Researcher: The target is an aminoglycoside phosphotransferase domain-containing protein from Sordariomyceta.

Target sequence: MEFVEGVTMDELELEERQIVEKELEGHLATMRNLKSRHWGGPSGIVVPPYRVLNNSARPLWSMKIRDSEDLVFCHNDFSTHNVLVDPKTLKVNAILDWEYAGFFPQEFEGMYFRRPGPSVALGDEAHDEDELLSIMNANCLPL

Starting minibinder: MSRRIPYEIVLKPRKDGILEVRIYDKEGNLITRYFEVDEEQYRELIDFFKKVNKNVKLRIEEQ

Predicted structure:
């Protein structure tokens, strides 16, 4: 009722995070059932996820309307520090920082909550930034 | 500092049956950017935010 309390998911031990991951996967399934023909916003003006934006000369993109409702609702910064958890129950209390959220191809939603750290590839993890940029370039309106 | 916890969702009607979504935290800081939803889908989106964030309120602006 008052202040939302808890810890961020990155403060939890591995076994605890695995329990929270199960709940987050349920929320992702709900998000994937939200569909749109319009990238980001209805006018097609989008800000891509940080990992894409950080390597792009373009902060805002004008995107074509899709032929079908194949874009899904994405958080686009879904890392453990953006998940607030009750440490006693291991239930999600809040998901934070929705500033990159919107409707995107499902590939844009990185599952970065599966380990501590930022919403970018670390170490030997595969990088997808160039692939996502290619998808955006293939679907943007002519300049 | 603020944890940017969703507190109030403001829907602003725009053209063609589309609602601009702005989400604010308890201190009034905007925590979304270019985030819009079709008017047929906004209830499902609001229900989702209420499910994952406690005490989220809804307000619909006039244009």
């Amino acid at each position: 009722m008052e202040f939302v309390e808890g810890v961020t998911m990155d403060e939890l031990e591995l076994e605890e995070r695995q329990i929270v991951e199960k709940e987050l996967e349920g929320h992702l399934a709900t998000m994937r059932n939200l569909k749109s023909r319009h990238w980001g916003g209805p006018s097609g003006i989008v800000v891509p996820p940080y990992r894409v934006l950080n390597n792009s000369a373009r902060p805002l993109w004008s995107m074509k309307i899709r032929d079908s409702e194949d874009l899904v609702f994405c958080h686009n910064d879904f890392s453990t520090h953006n998940v607030l958890v009750d440490p006693k129950t291991l239930k999600v209390n809040a998901i934070l920082d929705w500033e990159y959220a919107g409707f995107f191809p499902q590939e844009f939603e990185g599952m970065y909550f599966r380990r501590p750290g930022p919403s970018v590839a670390l170490g030997d993890e595969a990088h997808d930034e160039d692939e996502l940029l290619s998808i955006m370039n293939a679907n943007c309106l002519p300049l | 500092m603020s944890r940017r916890i969703p507190y109030e969702i403001v829907l602003k009607p725009r053209k063609d049956g589309i609602l601009e979504v702005r989400i604010y935290d308890k201190e009034g800081n905007l925590i979304t950017r270019y985030f819009e939803v079709d008017e047929e889908q906004y209830r499902e989106l609001i229900d989702f935010f209420k499910k994952v964030n406690k005490n989220v309120k809804l307000r619909i602006e006039e244009q």

Modeller: All structures and binding effects here are computed estimates, untested by experiment.

Researcher: Is the I18F/E36A/Q41N candidate a stronger binder than the starting template?

Modeller: No, it is predicted to be weaker. The binder's F18 newly reaches target H38, G41 and P42, but A36 gives up the glutamate's contact with P42. The shorter N41 still meets target L34 but loses the hydrogen bond to the K35 backbone. The binder also shifts, breaking its R4 salt bridge to target D97.

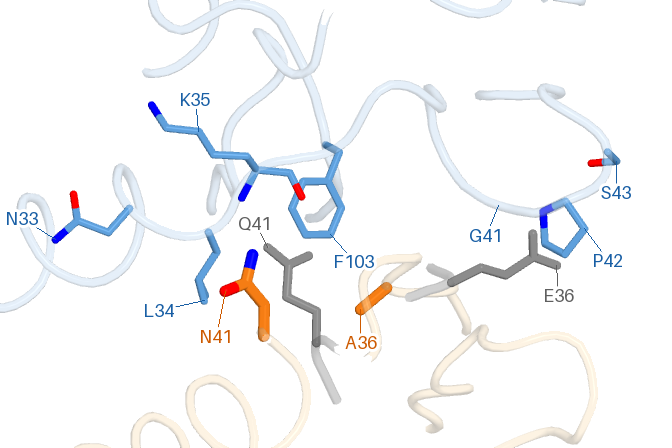
Binder mutations Q41N and E36A near target L34, K35 and P42, with old side chains gray, new ones orange and target residues blue. Throughout, dashed lines are the polar contacts of just the one model drawn; the text counts only contacts that most of the models share.

Researcher: Does L45E/K54S bring about stronger binding than the template's?

Modeller: No, predicted binding weakens greatly, and the binder cannot be placed reliably. Its L45 rests against target F73, while K54 hydrogen-bonds to target N93. Putting a charge against that aromatic ring is probably costly, though the mutations aren't separated.

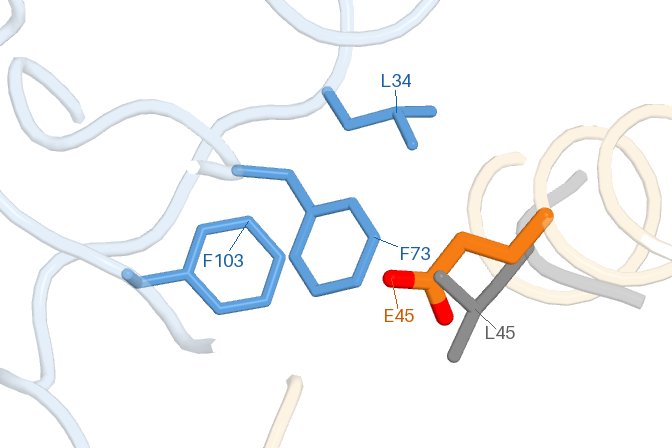
Binder mutation L45E with target L34, F73 and F103.

Researcher: What's the binding outcome of I31F/V52D?

Modeller: A large predicted reduction, with no dependable bound structure. The binder's I31 bonds to target E99 backbone to backbone, which phenylalanine could also do in principle. Its V52 nestles against target H27 and I95, so burying aspartate there seems the likelier problem.

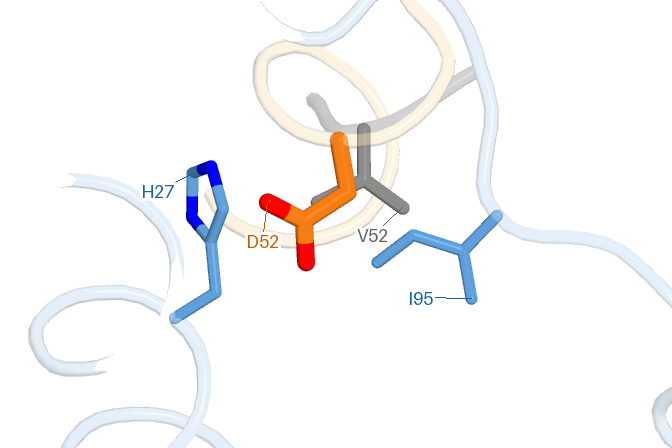
Binder mutation V52D with target H27 and I95.

Researcher: What is the binding consequence of I5E/I31W/R33Q?

Modeller: Decline, as modelled. The binder's E5 loses the isoleucine's nonpolar contact with target L96. W31 meets target W98, but the backbone bond to E99 disappears. Neutral Q33 gives up both the arginine's salt bridge to target E99 and its contact with V47.

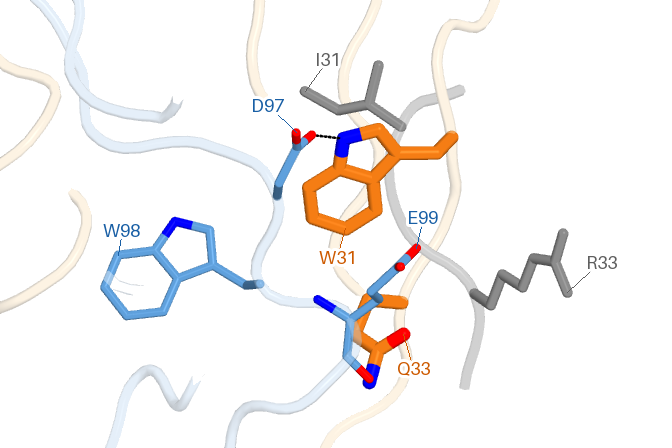
Binder mutations R33Q and I31W near target D97, W98 and E99, with the old binder laid onto the new pose.

Researcher: Is E36F/Q41M/V52Y a stronger binder than the template?

Modeller: No, it is expected to be much weaker, and its placement is uncertain. In the template, E36 lies against target P42, and Q41 hydrogen-bonds to the target's K35 backbone, which methionine's side chain cannot do. Tyrosine may also be too bulky for the valine's spot beside target H27 and I95.

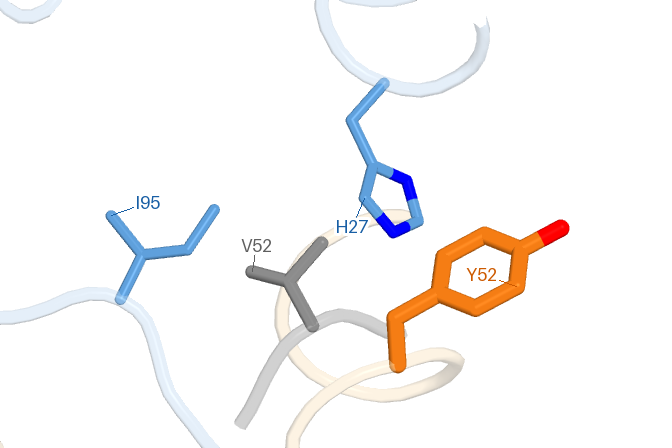
Binder mutation V52Y near target H27 and I95, with the variant laid onto the earlier design's pose.

Researcher: Does Y34L/V52N/N55F strengthen binding?

Modeller: No, computed binding falls sharply, with no convincing arrangement of the complex. The binder's Y34 only grazes target G40 and G41, and its N55 has no stable partner. That casts suspicion on swapping V52 for polar asparagine. A small nonpolar residue seems to suit this position, although it never changes alone.

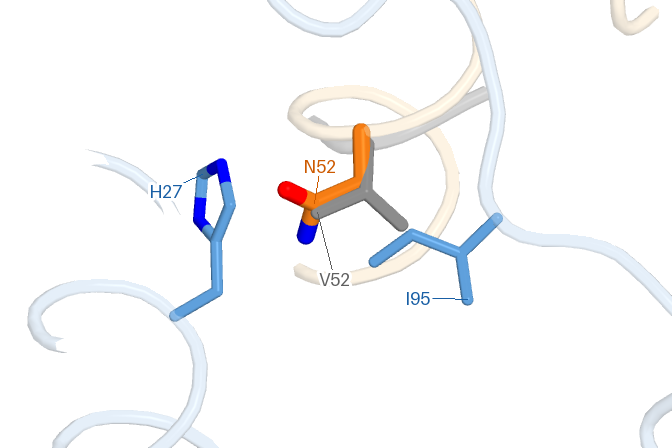
Binder mutation V52N with target H27 and I95.

Researcher: How does binding fare with R33I/D38Q/K54D?

Modeller: The prediction is a large reduction. Binder Q38 removes a negative charge near target E69, and D54 forms a backbone bond with target N93. However, I33 loses the arginine's hold on target V47 and E99, and the binder's I31 and E36 lose contacts too. Those losses plausibly outweigh the gains.

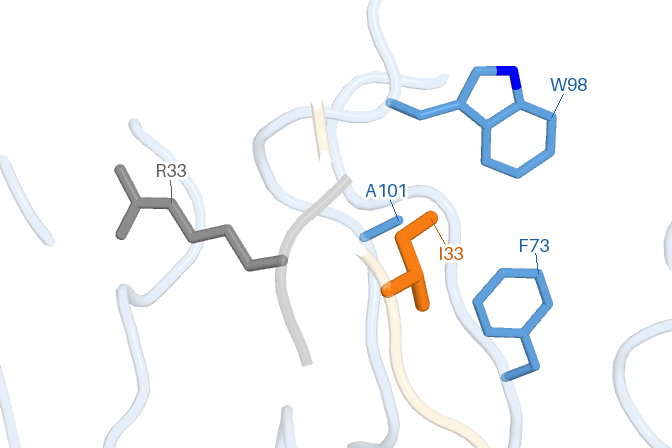
Binder mutation R33I with target F73, W98 and A101, with the old binder laid onto the new pose.

Researcher: Give me a verdict on the effect of E44F/L45M.

Modeller: Decline, and a steep one in the prediction. On the binder's helix, F44 settles against target T30 and L34, where glutamate made little contact, and M45 still meets target F73. Farther away, binder R4 and I31 lose interactions around target D97 and E99. The added bulk may disturb the overall fit, but the local contacts don't explain the drop.

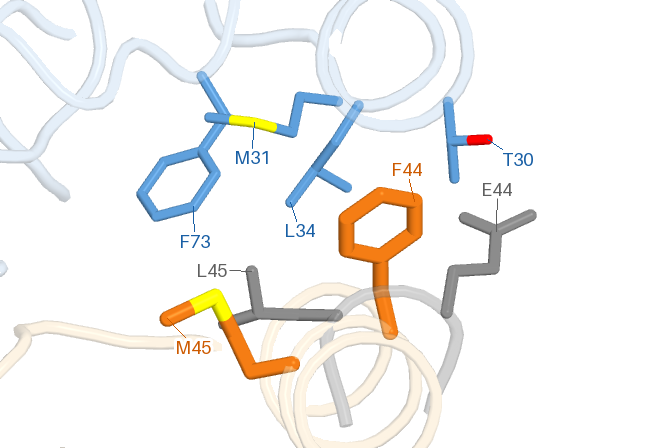
Binder mutations E44F and L45M with target T30, M31, L34 and F73.

Researcher: Is P6L/F48S stronger than the template?

Modeller: No, it is modelled as far weaker, without a trustworthy bound position. The binder's P6 only brushes target I95 and W98, whereas its F48 fills a pocket lined by target H27, T30, M31, F73 and W98. Small, polar serine would leave that pocket largely empty, the likely main cause.

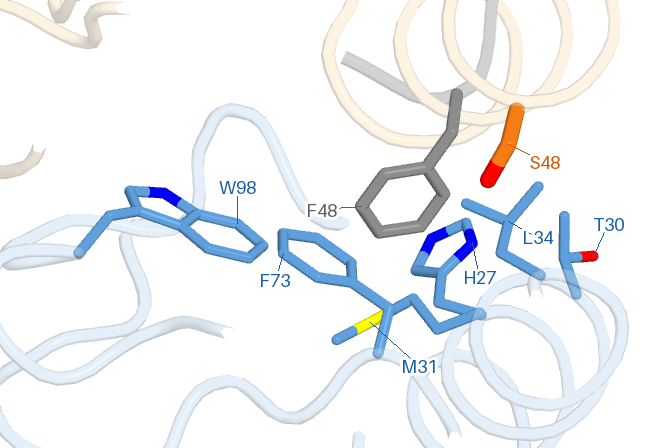
Binder mutation F48S with target H27, T30, M31, F73 and W98.

Researcher: Does I18V/F35M bring about tighter binding?

Modeller: No, predicted binding weakens considerably. Neither residue at binder position 18 engages the target steadily. At 35, on a binder strand, methionine keeps the contact with target F73 but loses G102. A flat ring probably covers this surface better than a flexible chain.

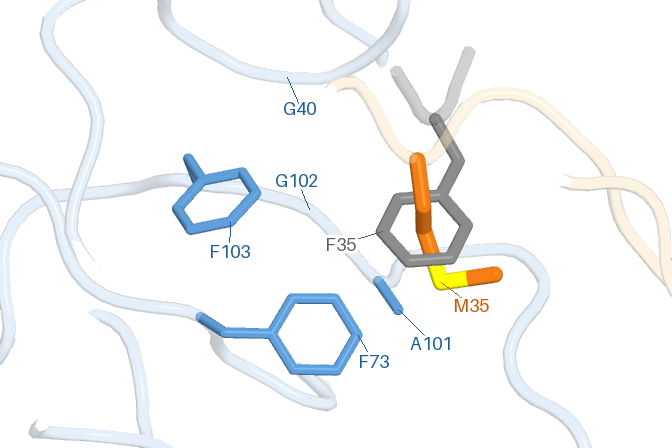
Binder mutation F35M with target F73, G102 and F103.

Researcher: What's the binding outcome of T32N/Y34P?

Modeller: A predicted improvement, so this becomes the template. Binder N32 lies against target W98, as threonine did, and P34 skims target G40, G41 and now P42. Elsewhere, binder I18 reaches target H38 and F35 reaches F103, though the R4 salt bridge and I31 backbone bond to target E99 are lost. Proline may stiffen the loop and help seat F35, but neither mutation is isolated.

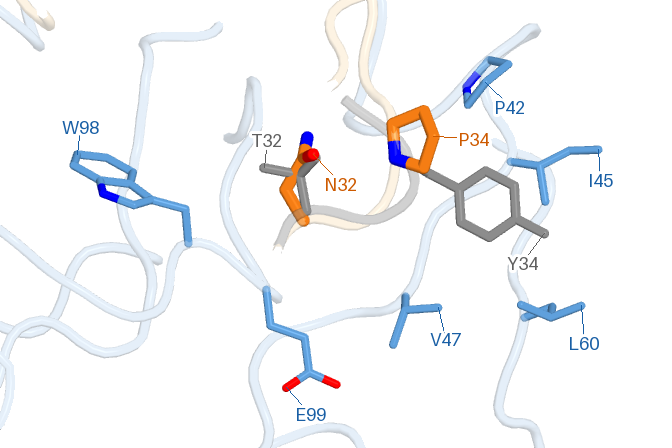
Binder mutations Y34P and T32N with target P42, V47, W98 and E99.

Researcher: What does R33N/F35T do to binding?

Modeller: Decline, predicted to be severe. Binder N33 hydrogen-bonds to the target's E99 backbone but gives up the salt bridge and V47. T35 merely grazes target A101, where phenylalanine covered F73, G102 and F103. Like the methionine candidate, this suggests that the ring matters.

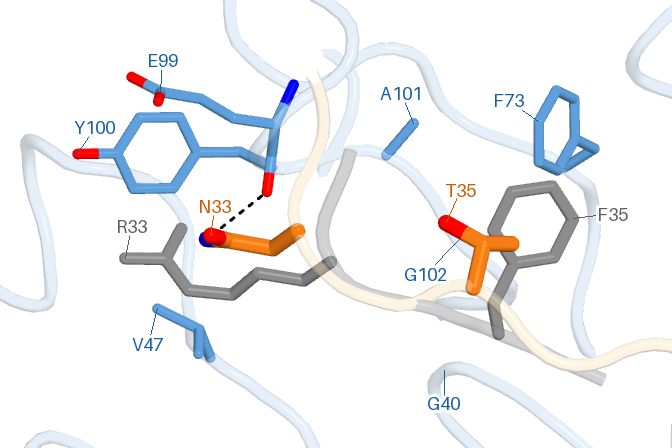
Binder mutations F35T and R33N with target V47, F73, E99, A101 and G102.

Researcher: Is R3H/Y7H/D38P a stronger binder than the template?

Modeller: Yes, stronger in the prediction, and it becomes the new template. Both binder histidines lack steady contacts and replace residues that made only glancing ones. P38 removes the charge near target E69 and fits against S36 and F103. Binder R4 also gains hydrogen bonds to target N82 and the H81 backbone, plus contact with L96. The earlier D38Q candidate also removed that charge yet fared poorly, so proline's fit may contribute, though accompanying mutations blur the comparison.

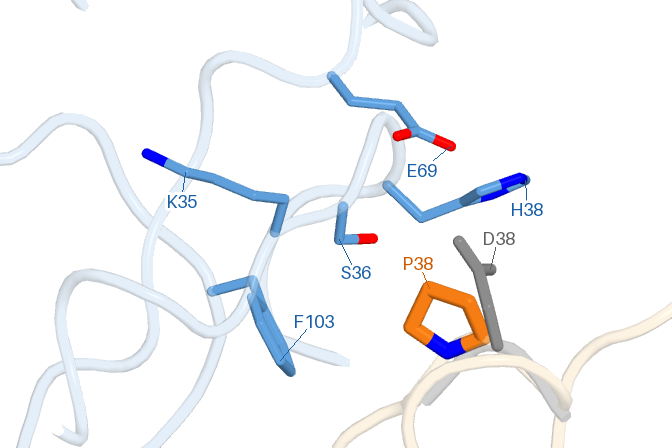
Binder mutation D38P with target S36, E69 and F103.

Researcher: Does E44P/N55E bring about stronger binding?

Modeller: No, computed binding roughly matches the template, which stays. Binder P44 makes fuller contact with target L34, while E55 loses the asparagine's faint touch on target F3. Binder P38 slips off target F103, and E40 approaches the like-charged target E69, so gains and losses may cancel.

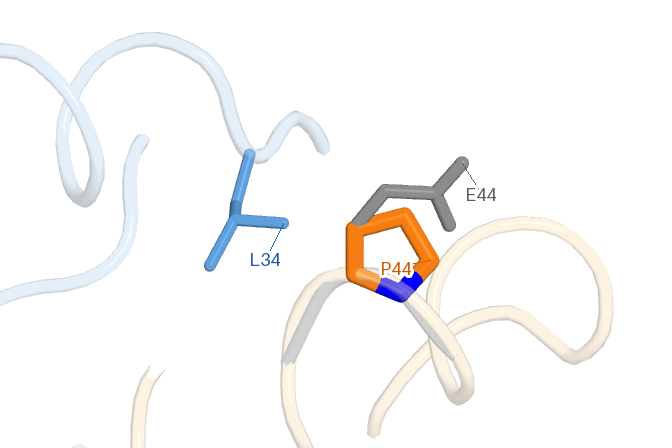
Binder mutation E44P with target L34.

Researcher: What's the outcome for R33Y/K54P?

Modeller: No meaningful predicted shift, so neither mutation is kept. Binder Y33 loses the salt bridge but lies against target G41, P42 and V47, and hydrogen-bonds to the backbones of I45 and E99. Those contacts apparently compensate, as glutamine, isoleucine and asparagine may have been too short to do. Binder P54 only brushes target N93, like the template's lysine.

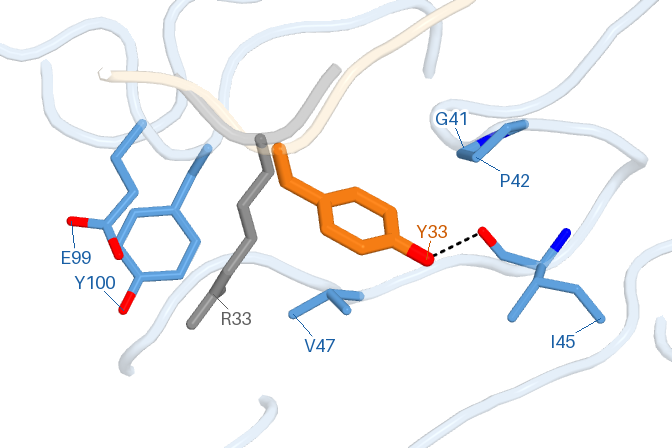
Binder mutation R33Y with target G41, P42, I45, V47 and E99.

Researcher: And a verdict on E40S/I46V/N55E?

Modeller: None, meaning no appreciable predicted change, and the template stands. Binder positions 40 and 46 make no steady contact before or after, and E55 again leaves target F3. Binder R4 loses its links to target H81, N82 and L96, which suggests they are dispensable.

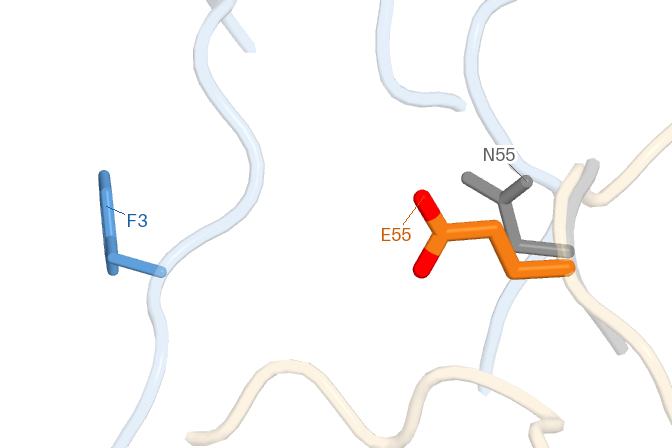
Binder mutation N55E with target F3.

Researcher: Which design is best overall?

Modeller: The one carrying R3H/Y7H/T32N/Y34P/D38P, predicted to bind far better than the start, with a confidently modelled interface.

Final sequence: MSHRIPHEIVLKPRKDGILEVRIYDKEGNLINRPFEVPEEQYRELIDFFKKVNKNVKLRIEEQ

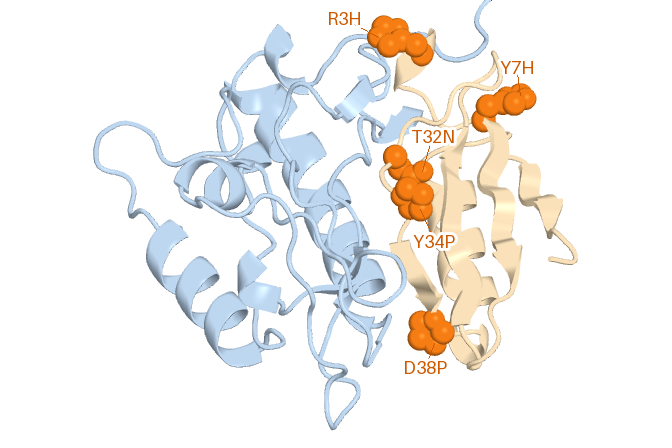
The final complex, with the target pale blue, the binder pale orange and side chains that differ from the start as orange spheres.

Researcher: What does this target want from a binder?

Modeller: The predictions favor a nonpolar core around target F73 and W98, supplied by binder F35, L45, F48 and F49, with compact V52 against target H27 and I95. Around it, they favor a long side chain at binder position 33, arginine or tyrosine, spanning target V47 and E99. The best design also keeps R4 paired with target D97, I5 against target L96 and Q41 bonded to the target's K35 backbone, and adds prolines at 34 and 38.

Since mutations come in groups, individual roles remain inferences. Still, the predictions argue against losing the rings at binder positions 35 and 48, shortening 33, adding charge at 45, or making 52 polar or bulky. Negative charge near target E69 also seems best avoided.